Substitutions in an antibody Fv directed at a serine/threonine protein kinase

The target is a serine/threonine protein kinase, possibly a single domain of it: MQEEKKKIVDIKELGLSGGDFNLPLLSQLAGKEIVIREIRFGEGKFGKYAVVKLDSGEEYRTTSEVIMKQLEKMQQVLQDSMVKARVKKVRNYYILD

The starting Fv, with each chain numbered sequentially: VH: QVQLQESGAELVRPGASVKLSCKASGYTSTNDAINWVKQRPGQGLEWIGNIFIWTGYINYNQKFKDKATLTVDKSSNTAYIQLSSPTSEDSAVYYCTRKVNSVEYWGQGTTLTVSA VL: DIQLTQSPALMSASPGEKVTMTCSASSSVPHIYWYQQKPRSSPKPWIYLTSNLASGVPARFSGSGSGTSYSLTISSMEAEDAATYYCQQSLLVPLTFGGGTKLELK

Modelled complex:
Amino acid sequence: MQEEKKKIVDIKELGLSGGDFNLPLLSQLAGKEIVIREIRFGEGKFGKYAVVKLDSGEEYRTTSEVIMKQLEKMQQVLQDSMVKARVKKVRNYYILD
Amino acid sequence: QVQLQESGAELVRPGASVKLSCKASGYTSTNDAINWVKQRPGQGLEWIGNIFIWTGYINYNQKFKDKATLTVDKSSNTAYIQLSSPTSEDSAVYYCTRKVNSVEYWGQGTTLTVSA
Amino acid sequence: DIQLTQSPALMSASPGEKVTMTCSASSSVPHIYWYQQKPRSSPKPWIYLTSNLASGVPARFSGSGSGTSYSLTISSMEAEDAATYYCQQSLLVPLTFGGGTKLELK
Repeated sequence: MQEEKKKIVDIKELGLSGGDFNLPLLSQLAGKEIVIREIRFGEGKFGKYAVVKLDSGEEYRTTSEVIMKQLEKMQQVLQDSMVKARVKKVRNYYILD
Repeated sequence: QVQLQESGAELVRPGASVKLSCKASGYTSTNDAINWVKQRPGQGLEWIGNIFIWTGYINYNQKFKDKATLTVDKSSNTAYIQLSSPTSEDSAVYYCTRKVNSVEYWGQGTTLTVSA
Repeated sequence: DIQLTQSPALMSASPGEKVTMTCSASSSVPHIYWYQQKPRSSPKPWIYLTSNLASGVPARFSGSGSGTSYSLTISSMEAEDAATYYCQQSLLVPLTFGGGTKLELK
């Protein structure tokens, strides 16, 4: 697969160190059904994370490896659609179901 | 600095369509939702809907779906609300709002008066 | 839709009194936002994510709650606190506000 030529982005525009960590955790939505409009990925001081933007406009962050893999798989669907999912706690980790 | 600048007060006759604007400035690199909120004199706050600046995706409160039309011009970072067939019940202050990293910002409000 | 019911609709308090007002949601939400509005002014963000004070909000204010039951508390009423307070949820579209609690100085 050949990538398109990419826009040059200043690293400060990625929000890697400050603003995203003010966001509430996605795990706070455990047991609730949400409608995901957009996702974005980042890398901060403690590793990779993702931000989920709901159709309400609210943003939530997660470092769950399980959820981040699910979010990666839904990236193409999110270009045209929104994804409805439930945040579910399973033993010691969270999933989107 | 994040700011939302709304258009000036409007006085319209019943039935004359009107379009209000909300220009966003500062930290506009993300696809944020611009919300529109209505407040009639002496009344509470009603959410009309939102529009995402970069994609133009819209959610309407069902109560307003036949009254309000939301649009955005992303080149100018300006959101618009158009009110069709205004009546006296549409006389209100209209606010736009935006969250940036969980911090919420409000425009100063636009007063719409629909003459009797 | 998630309805928010604020109680009481109207209350008054003397300087120095503790004030508590409530916001009840028709279904569970993860957090609530609070706004203060004075006459002829736009609403001001007051408390976000249930318990965090917005910039410039006096420390006498606090927010608490979970699930369907939330509250805003003023530990010691001051004259400048007389205003209408609204709660809001933003988990689900449509976003909804409570009907407001008008707090008057006694």

All structures and binding effects here are predicted by computation, and none is measured in a laboratory.

How should the light L95F variant rank against the starting design?

Result: Far below it in predicted binding. Light Leu95, in CDR-L3, rests against target Ser56, whereas the Phe95 variant cannot be placed reliably on the target. A rigid aromatic ring may be too bulky here. The starting design remains the template, meaning the best design so far.

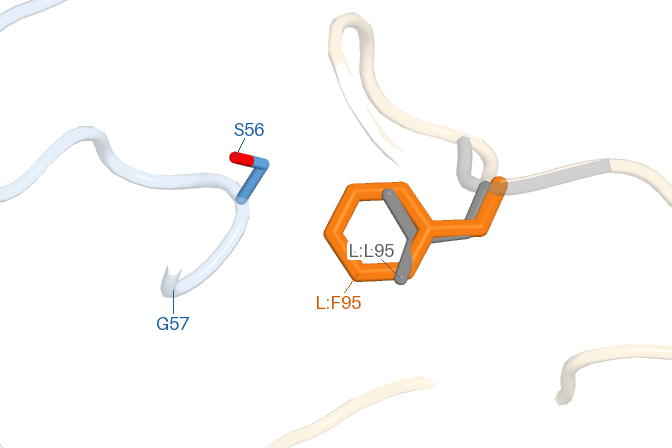
Light L95F near target Ser56 and Gly57, overlaid on the template's pose, with the old side chain gray, the new one orange and target residues blue. Here and below, any dashes link polar atoms that lie close in one sampled model; a bond that most other predictions lack is treated as absent in the text.

Is binding lost with heavy Y57W and light L49T together?

Result: Yes, predicted binding declines. In the template, heavy Tyr57 in CDR-H2 lies against target Arg37, and light Leu49 in CDR-L2 against target Pro24. The variant shifts, bringing Trp57 to target Glu72 and Lys73, while the shorter Thr49 has no lasting partner. Either substitution could be responsible, and neither is kept.

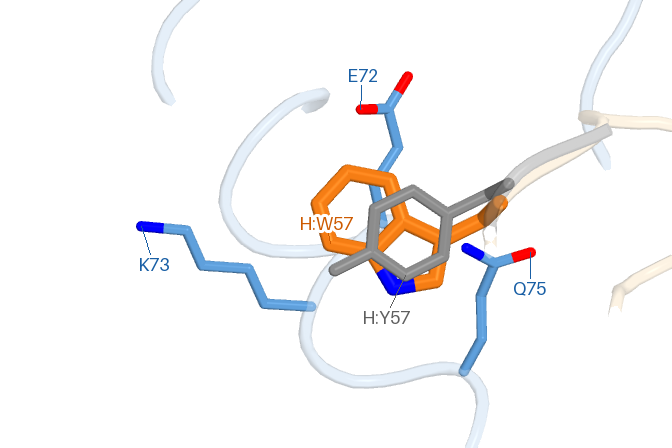
Heavy Y57W with target Glu72, Lys73 and Gln75, the template overlaid on the new pose.

Would light L91Y hurt how this binder sticks to the target?

Result: No, likely no real effect. Light Leu91 in CDR-L3 leans on target Lys32. With Tyr91 the binder moves, and the ring only grazes target Gln76, Val77 and Ser81. New contacts, such as heavy Tyr57 against target Glu72, may make up for the old ones. The template stays.

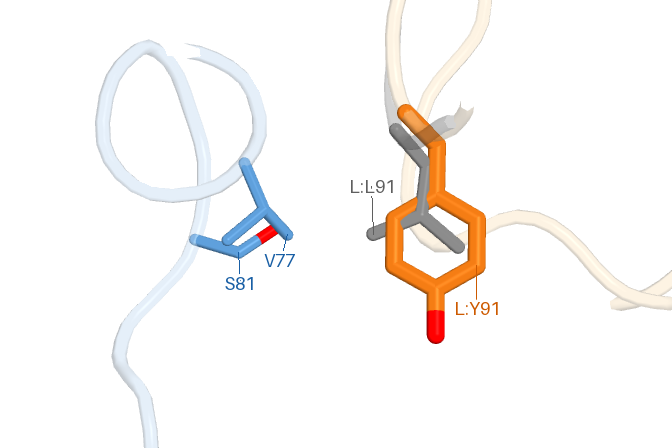
Light L91Y with target Val77 and Ser81, the template overlaid on the new pose.

Does light S28A weaken the interaction?

Result: No, the modelled interaction is essentially unaffected. Light Ser28 in CDR-L1 hydrogen-bonds to target Lys32, while Ala28 lacks the hydroxyl and makes no stable contact. The pose changes and heavy Lys99 finds a salt bridge with target Asp80, which may mask the loss. Ser28 is retained.

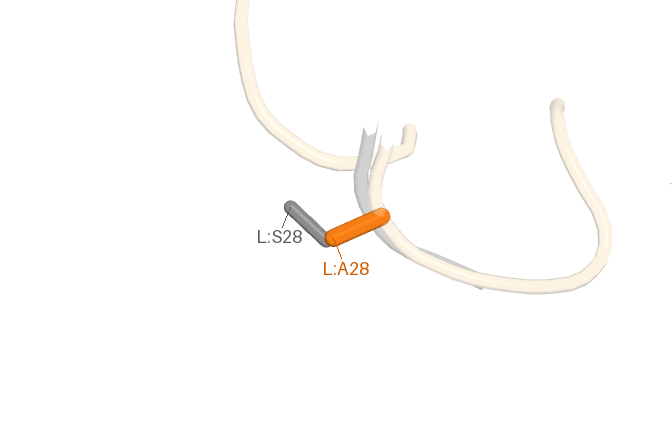
Light S28A, the template overlaid on the new pose, with no target residue near enough to draw.

Is light L95D a help, a hindrance, or neither?

Result: A predicted hindrance. Leucine's contact with target Ser56 gives way to a hydrogen bond from Asp95 to target Gln76 in a shifted pose. Since both an aromatic and an acidic replacement fare worse, this position seems to suit a moderately sized aliphatic side chain. Leu95 stays.

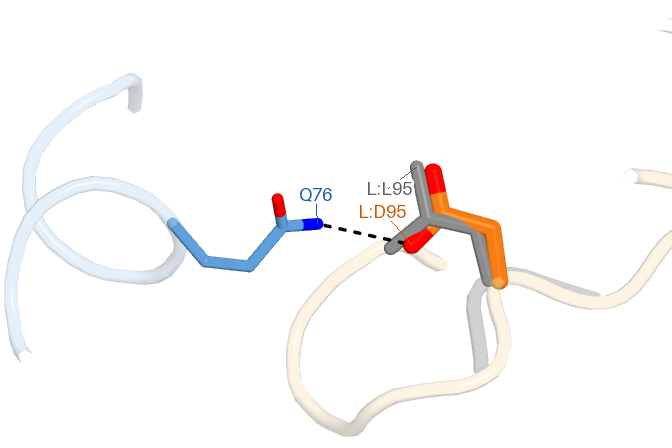
Light L95D with target Gln76, the template overlaid on the new pose.

Where should heavy T55D rank against the template?

Result: Above it in predicted binding. Heavy Thr55 in CDR-H2 has no regular partner, but Asp55 forms a salt bridge with target Arg37, apparently outweighing the like charge of nearby target Glu38. The pose also adjusts: heavy Tyr27 meets target Leu14, and heavy Asn50 and Ser102 hydrogen-bond to the backbone of target Ser56 and Asn22, respectively. This variant becomes the template.

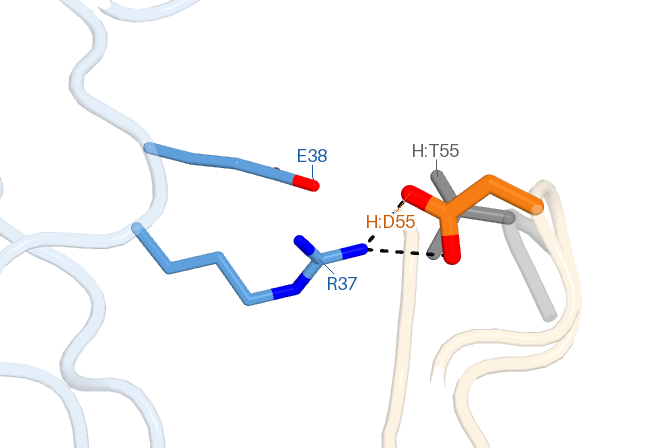
Heavy T55D beside target Arg37 and Glu38.

Is binding lost with heavy F52Y?

Result: Yes, it is predicted to decline. Heavy Phe52 in CDR-H2 nestles against target Arg37, Lys53 and Gly57. Tyr52 keeps the Arg37 contact and hydrogen-bonds to the backbone of target Leu54, Asp55 and Gly57, but the bonds from heavy Asn50 and Ser102 disappear. Accommodating the hydroxyl may cost more in fit and lost hydration than its bonds return. Phe52 stays.

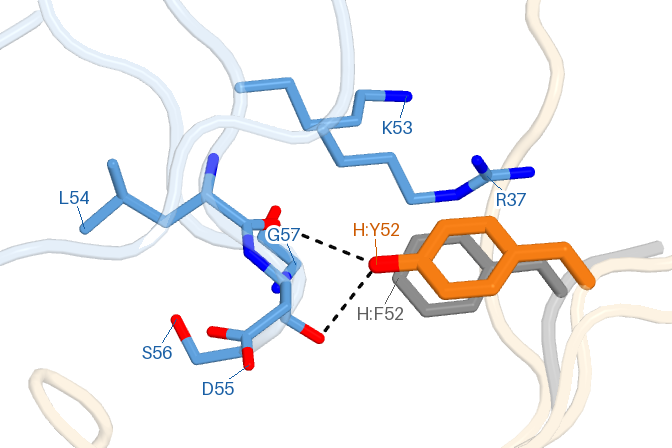
Heavy F52Y with target Arg37 and the stretch from Lys53 to Gly57.

Would heavy N59S hurt the binder's hold on the target?

Result: No, little change is expected. Heavy Asn59 in CDR-H2 hydrogen-bonds to the backbone of target Asp55, which the shorter Ser59 only brushes. Heavy Asn50 switches from target Ser56 to that same backbone, perhaps compensating. The template is unchanged.

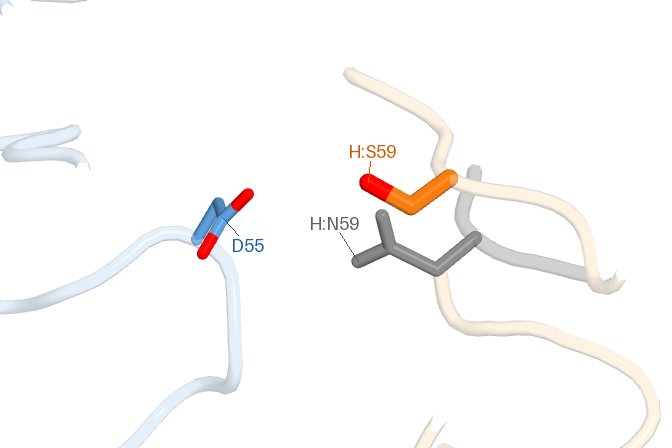
Heavy N59S beside target Asp55.

Do heavy Y57P and light S90H together weaken the interaction?

Result: Yes, they are predicted to weaken it. Heavy Tyr57 spans target Arg37 and Met82, while Pro57 reaches only Arg37 and may constrain the loop. Light Ser90 in CDR-L3 fits against target Glu58 and hydrogen-bonds to it; His90 instead bonds through its backbone to target Ser56. Either loss could matter, and both substitutions are dropped.

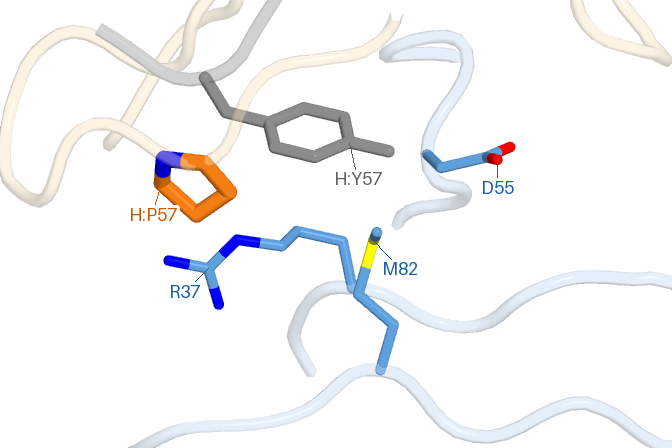
Heavy Y57P with target Arg37, Asp55 and Met82.

What is the verdict on light L91A: help, hindrance, or neither?

Result: A predicted help. Light Leu91 touches target Lys32, whereas Ala91 makes a backbone hydrogen bond to target Ser56. Light Ser27 now bonds to Lys32, and light Pro30 meets target Gln28. The small side chain probably lets the light chain settle closer; tyrosine was tolerated here earlier, but in a different pose. This variant becomes the template.

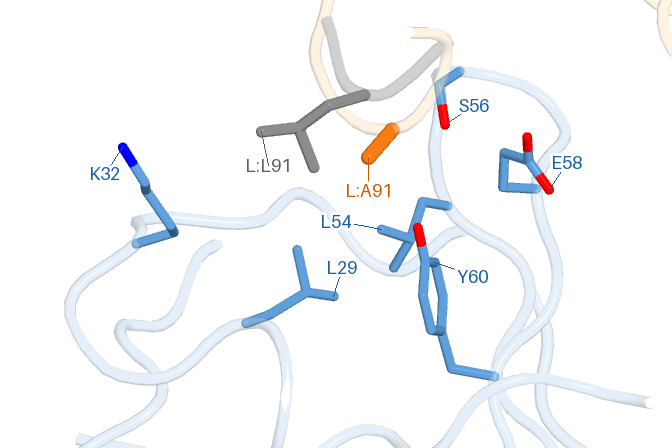
Light L91A among target Leu29, Lys32, Leu54, Ser56, Glu58 and Tyr60.

How should the variant with heavy D32G and light S90D rank?

Result: Far below the template in predicted binding. Heavy Asp32 in CDR-H1 forms a salt bridge with target Lys53, and light Ser90 hydrogen-bonds to target Glu58 and Ser56. The variant yields no trustworthy binding arrangement. Glycine cannot make the salt bridge, and Asp90 would put a negative charge beside Glu58, so both are plausible causes. Neither is kept.

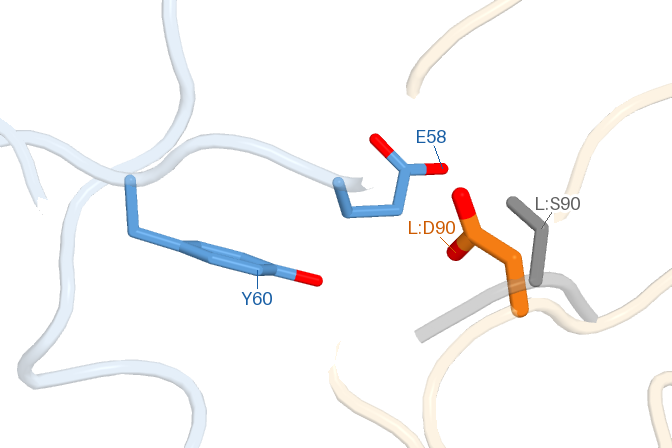
Light S90D near target Glu58 and Tyr60, overlaid on the template's pose.

Is binding lost with heavy N59H and light P30I?

Result: Yes, predicted binding falls sharply. Heavy His59 touches target Asp55 without asparagine's hydrogen bond. Light Pro30 in CDR-L1 sits against target Gln28, Leu29 and Tyr60, and Ile30 exchanges Tyr60 for Lys32. Light His31 also loses target Pro24 and Tyr60, and light Ser27 loses its bond to Lys32. This suggests that proline shapes the loop, although His59 may share the blame. The template stays.

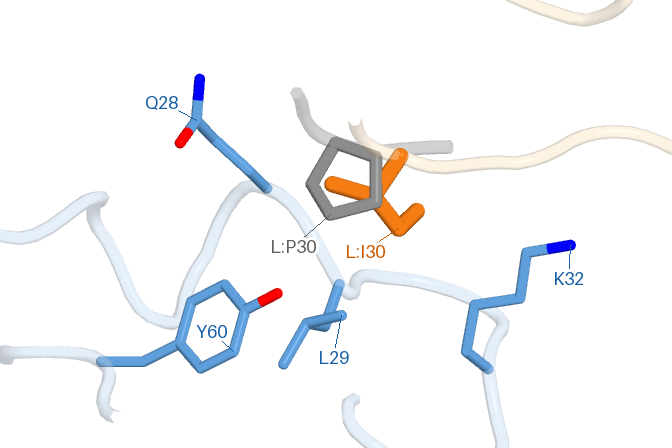
Light P30I with target Gln28, Leu29, Lys32 and Tyr60.

Would heavy W54K with heavy N59S hurt how the binder sticks?

Result: No, the pair is predicted to help. At heavy position 54 in CDR-H2, neither tryptophan nor lysine holds a consistent target contact, and Ser59 again gives up the hydrogen bond to target Asp55. These contacts do not explain the gain. N59S alone was neutral on an earlier template, which points tentatively to Lys54, perhaps through attraction to acidic target residues. Both substitutions enter the template.

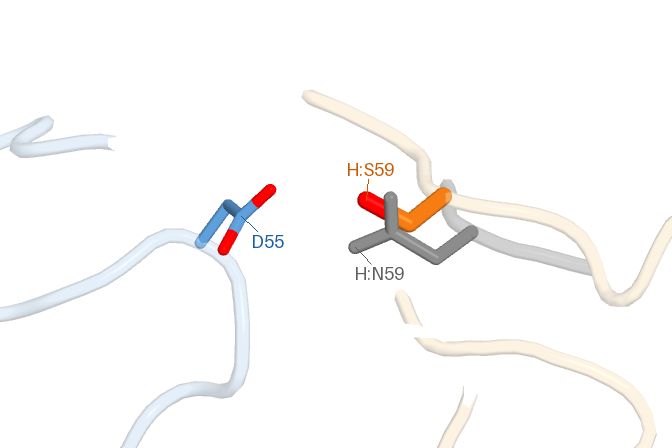
Heavy N59S next to target Asp55.

Does light A91L weaken the interaction?

Result: Yes, the modelled interaction weakens. The restored leucine contacts target Leu29 and Lys32 but forfeits the backbone hydrogen bond to target Ser56. Light Ser28, Pro30 and His31 lose contacts with target Lys32, Gln28 and Pro24, respectively. This supports the idea that leucine holds the neighboring CDR-L1 away from the surface. Ala91 stays.

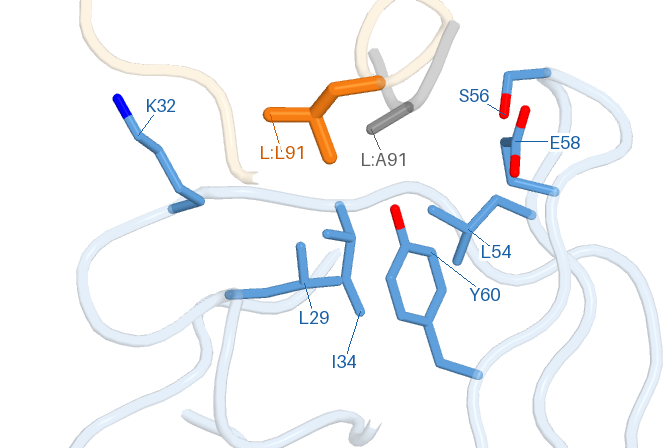
Light A91L among target Leu29, Lys32, Ile34, Leu54, Ser56, Glu58 and Tyr60.

Are light S28N and light Y33K together a help, a hindrance, or neither?

Result: A help, by prediction. Light Asn28 keeps the backbone hydrogen bond to target Lys32 but loses serine's side-chain bond. Light Tyr33 in CDR-L1 only skims target Glu58, whereas Lys33 forms a salt bridge with it. Heavy Asn101 also gains contact with target Gly15. The new charge pair is an appealing explanation, but neither substitution is tested alone. Both are carried forward.

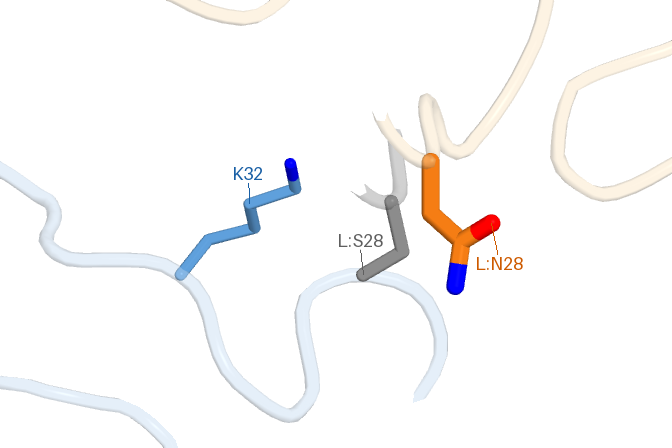
Light S28N beside target Lys32.

How should light L49M rank against the template?

Result: About level with it in predicted binding. Light Met49 rests on target Pro24 just as leucine does, so either nonpolar side chain seems adequate. A new contact between heavy Tyr27 and target Val9 brings no clear benefit, and Leu49 is retained.

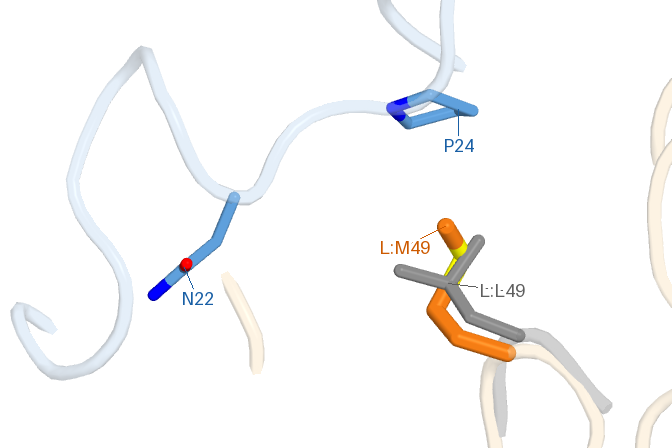
Light L49M near target Asn22 and Pro24.

The best design overall carries heavy W54K, T55D and N59S with light S28N, Y33K and L91A. Its predicted binding is far better than that of the starting design, and its interface is modelled with confidence.

Its sequence is: VH: QVQLQESGAELVRPGASVKLSCKASGYTSTNDAINWVKQRPGQGLEWIGNIFIKDGYISYNQKFKDKATLTVDKSSNTAYIQLSSPTSEDSAVYYCTRKVNSVEYWGQGTTLTVSA VL: DIQLTQSPALMSASPGEKVTMTCSASSNVPHIKWYQQKPRSSPKPWIYLTSNLASGVPARFSGSGSGTSYSLTISSMEAEDAATYYCQQSALVPLTFGGGTKLELK

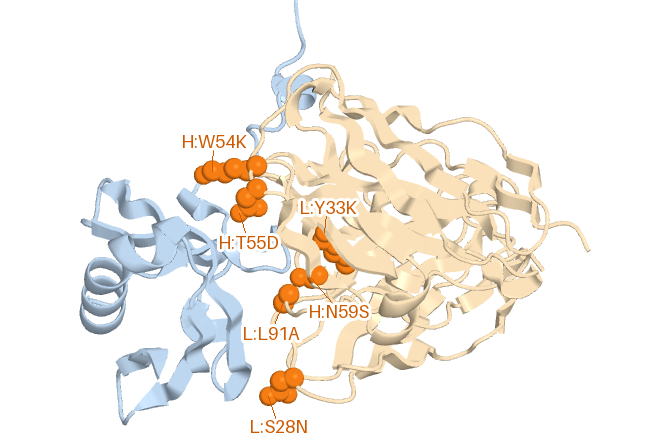
The final complex, with the target pale blue, the binder pale orange and side chains that differ from the start as orange spheres.

For this target, the predictions favor matching the exposed charges on its strands. Target Arg37 takes an acid at heavy 55. Target Glu58 pairs with lysines at heavy 99 and light 33 and accepts a hydrogen bond from the small, neutral light Ser90. In the final model, heavy Lys54 also forms a salt bridge with target Glu38, although its individual contribution is uncertain.

Around the target's Asp55 to Gly57 turn, the predictions favor a close fit: phenylalanine at heavy 52, leucine at light 95, and alanine at light 91, whose backbone reaches Ser56. Light Pro30 and His31 cover the patch formed by target Pro24, Gln28, Leu29 and Tyr60, while heavy Tyr57 covers target Met82. There is more latitude at light 49, where leucine or methionine serves, and at heavy 59, where serine can replace asparagine.

The predictions argue against tyrosine at heavy 52, leucine at light 91, and phenylalanine or aspartate at light 95. Replacing heavy Asp32 or Tyr57, or light Pro30 or Ser90, also looks risky, though that evidence comes only from paired substitutions. An added contact appears worthwhile mainly when the neighboring loops stay seated on the target.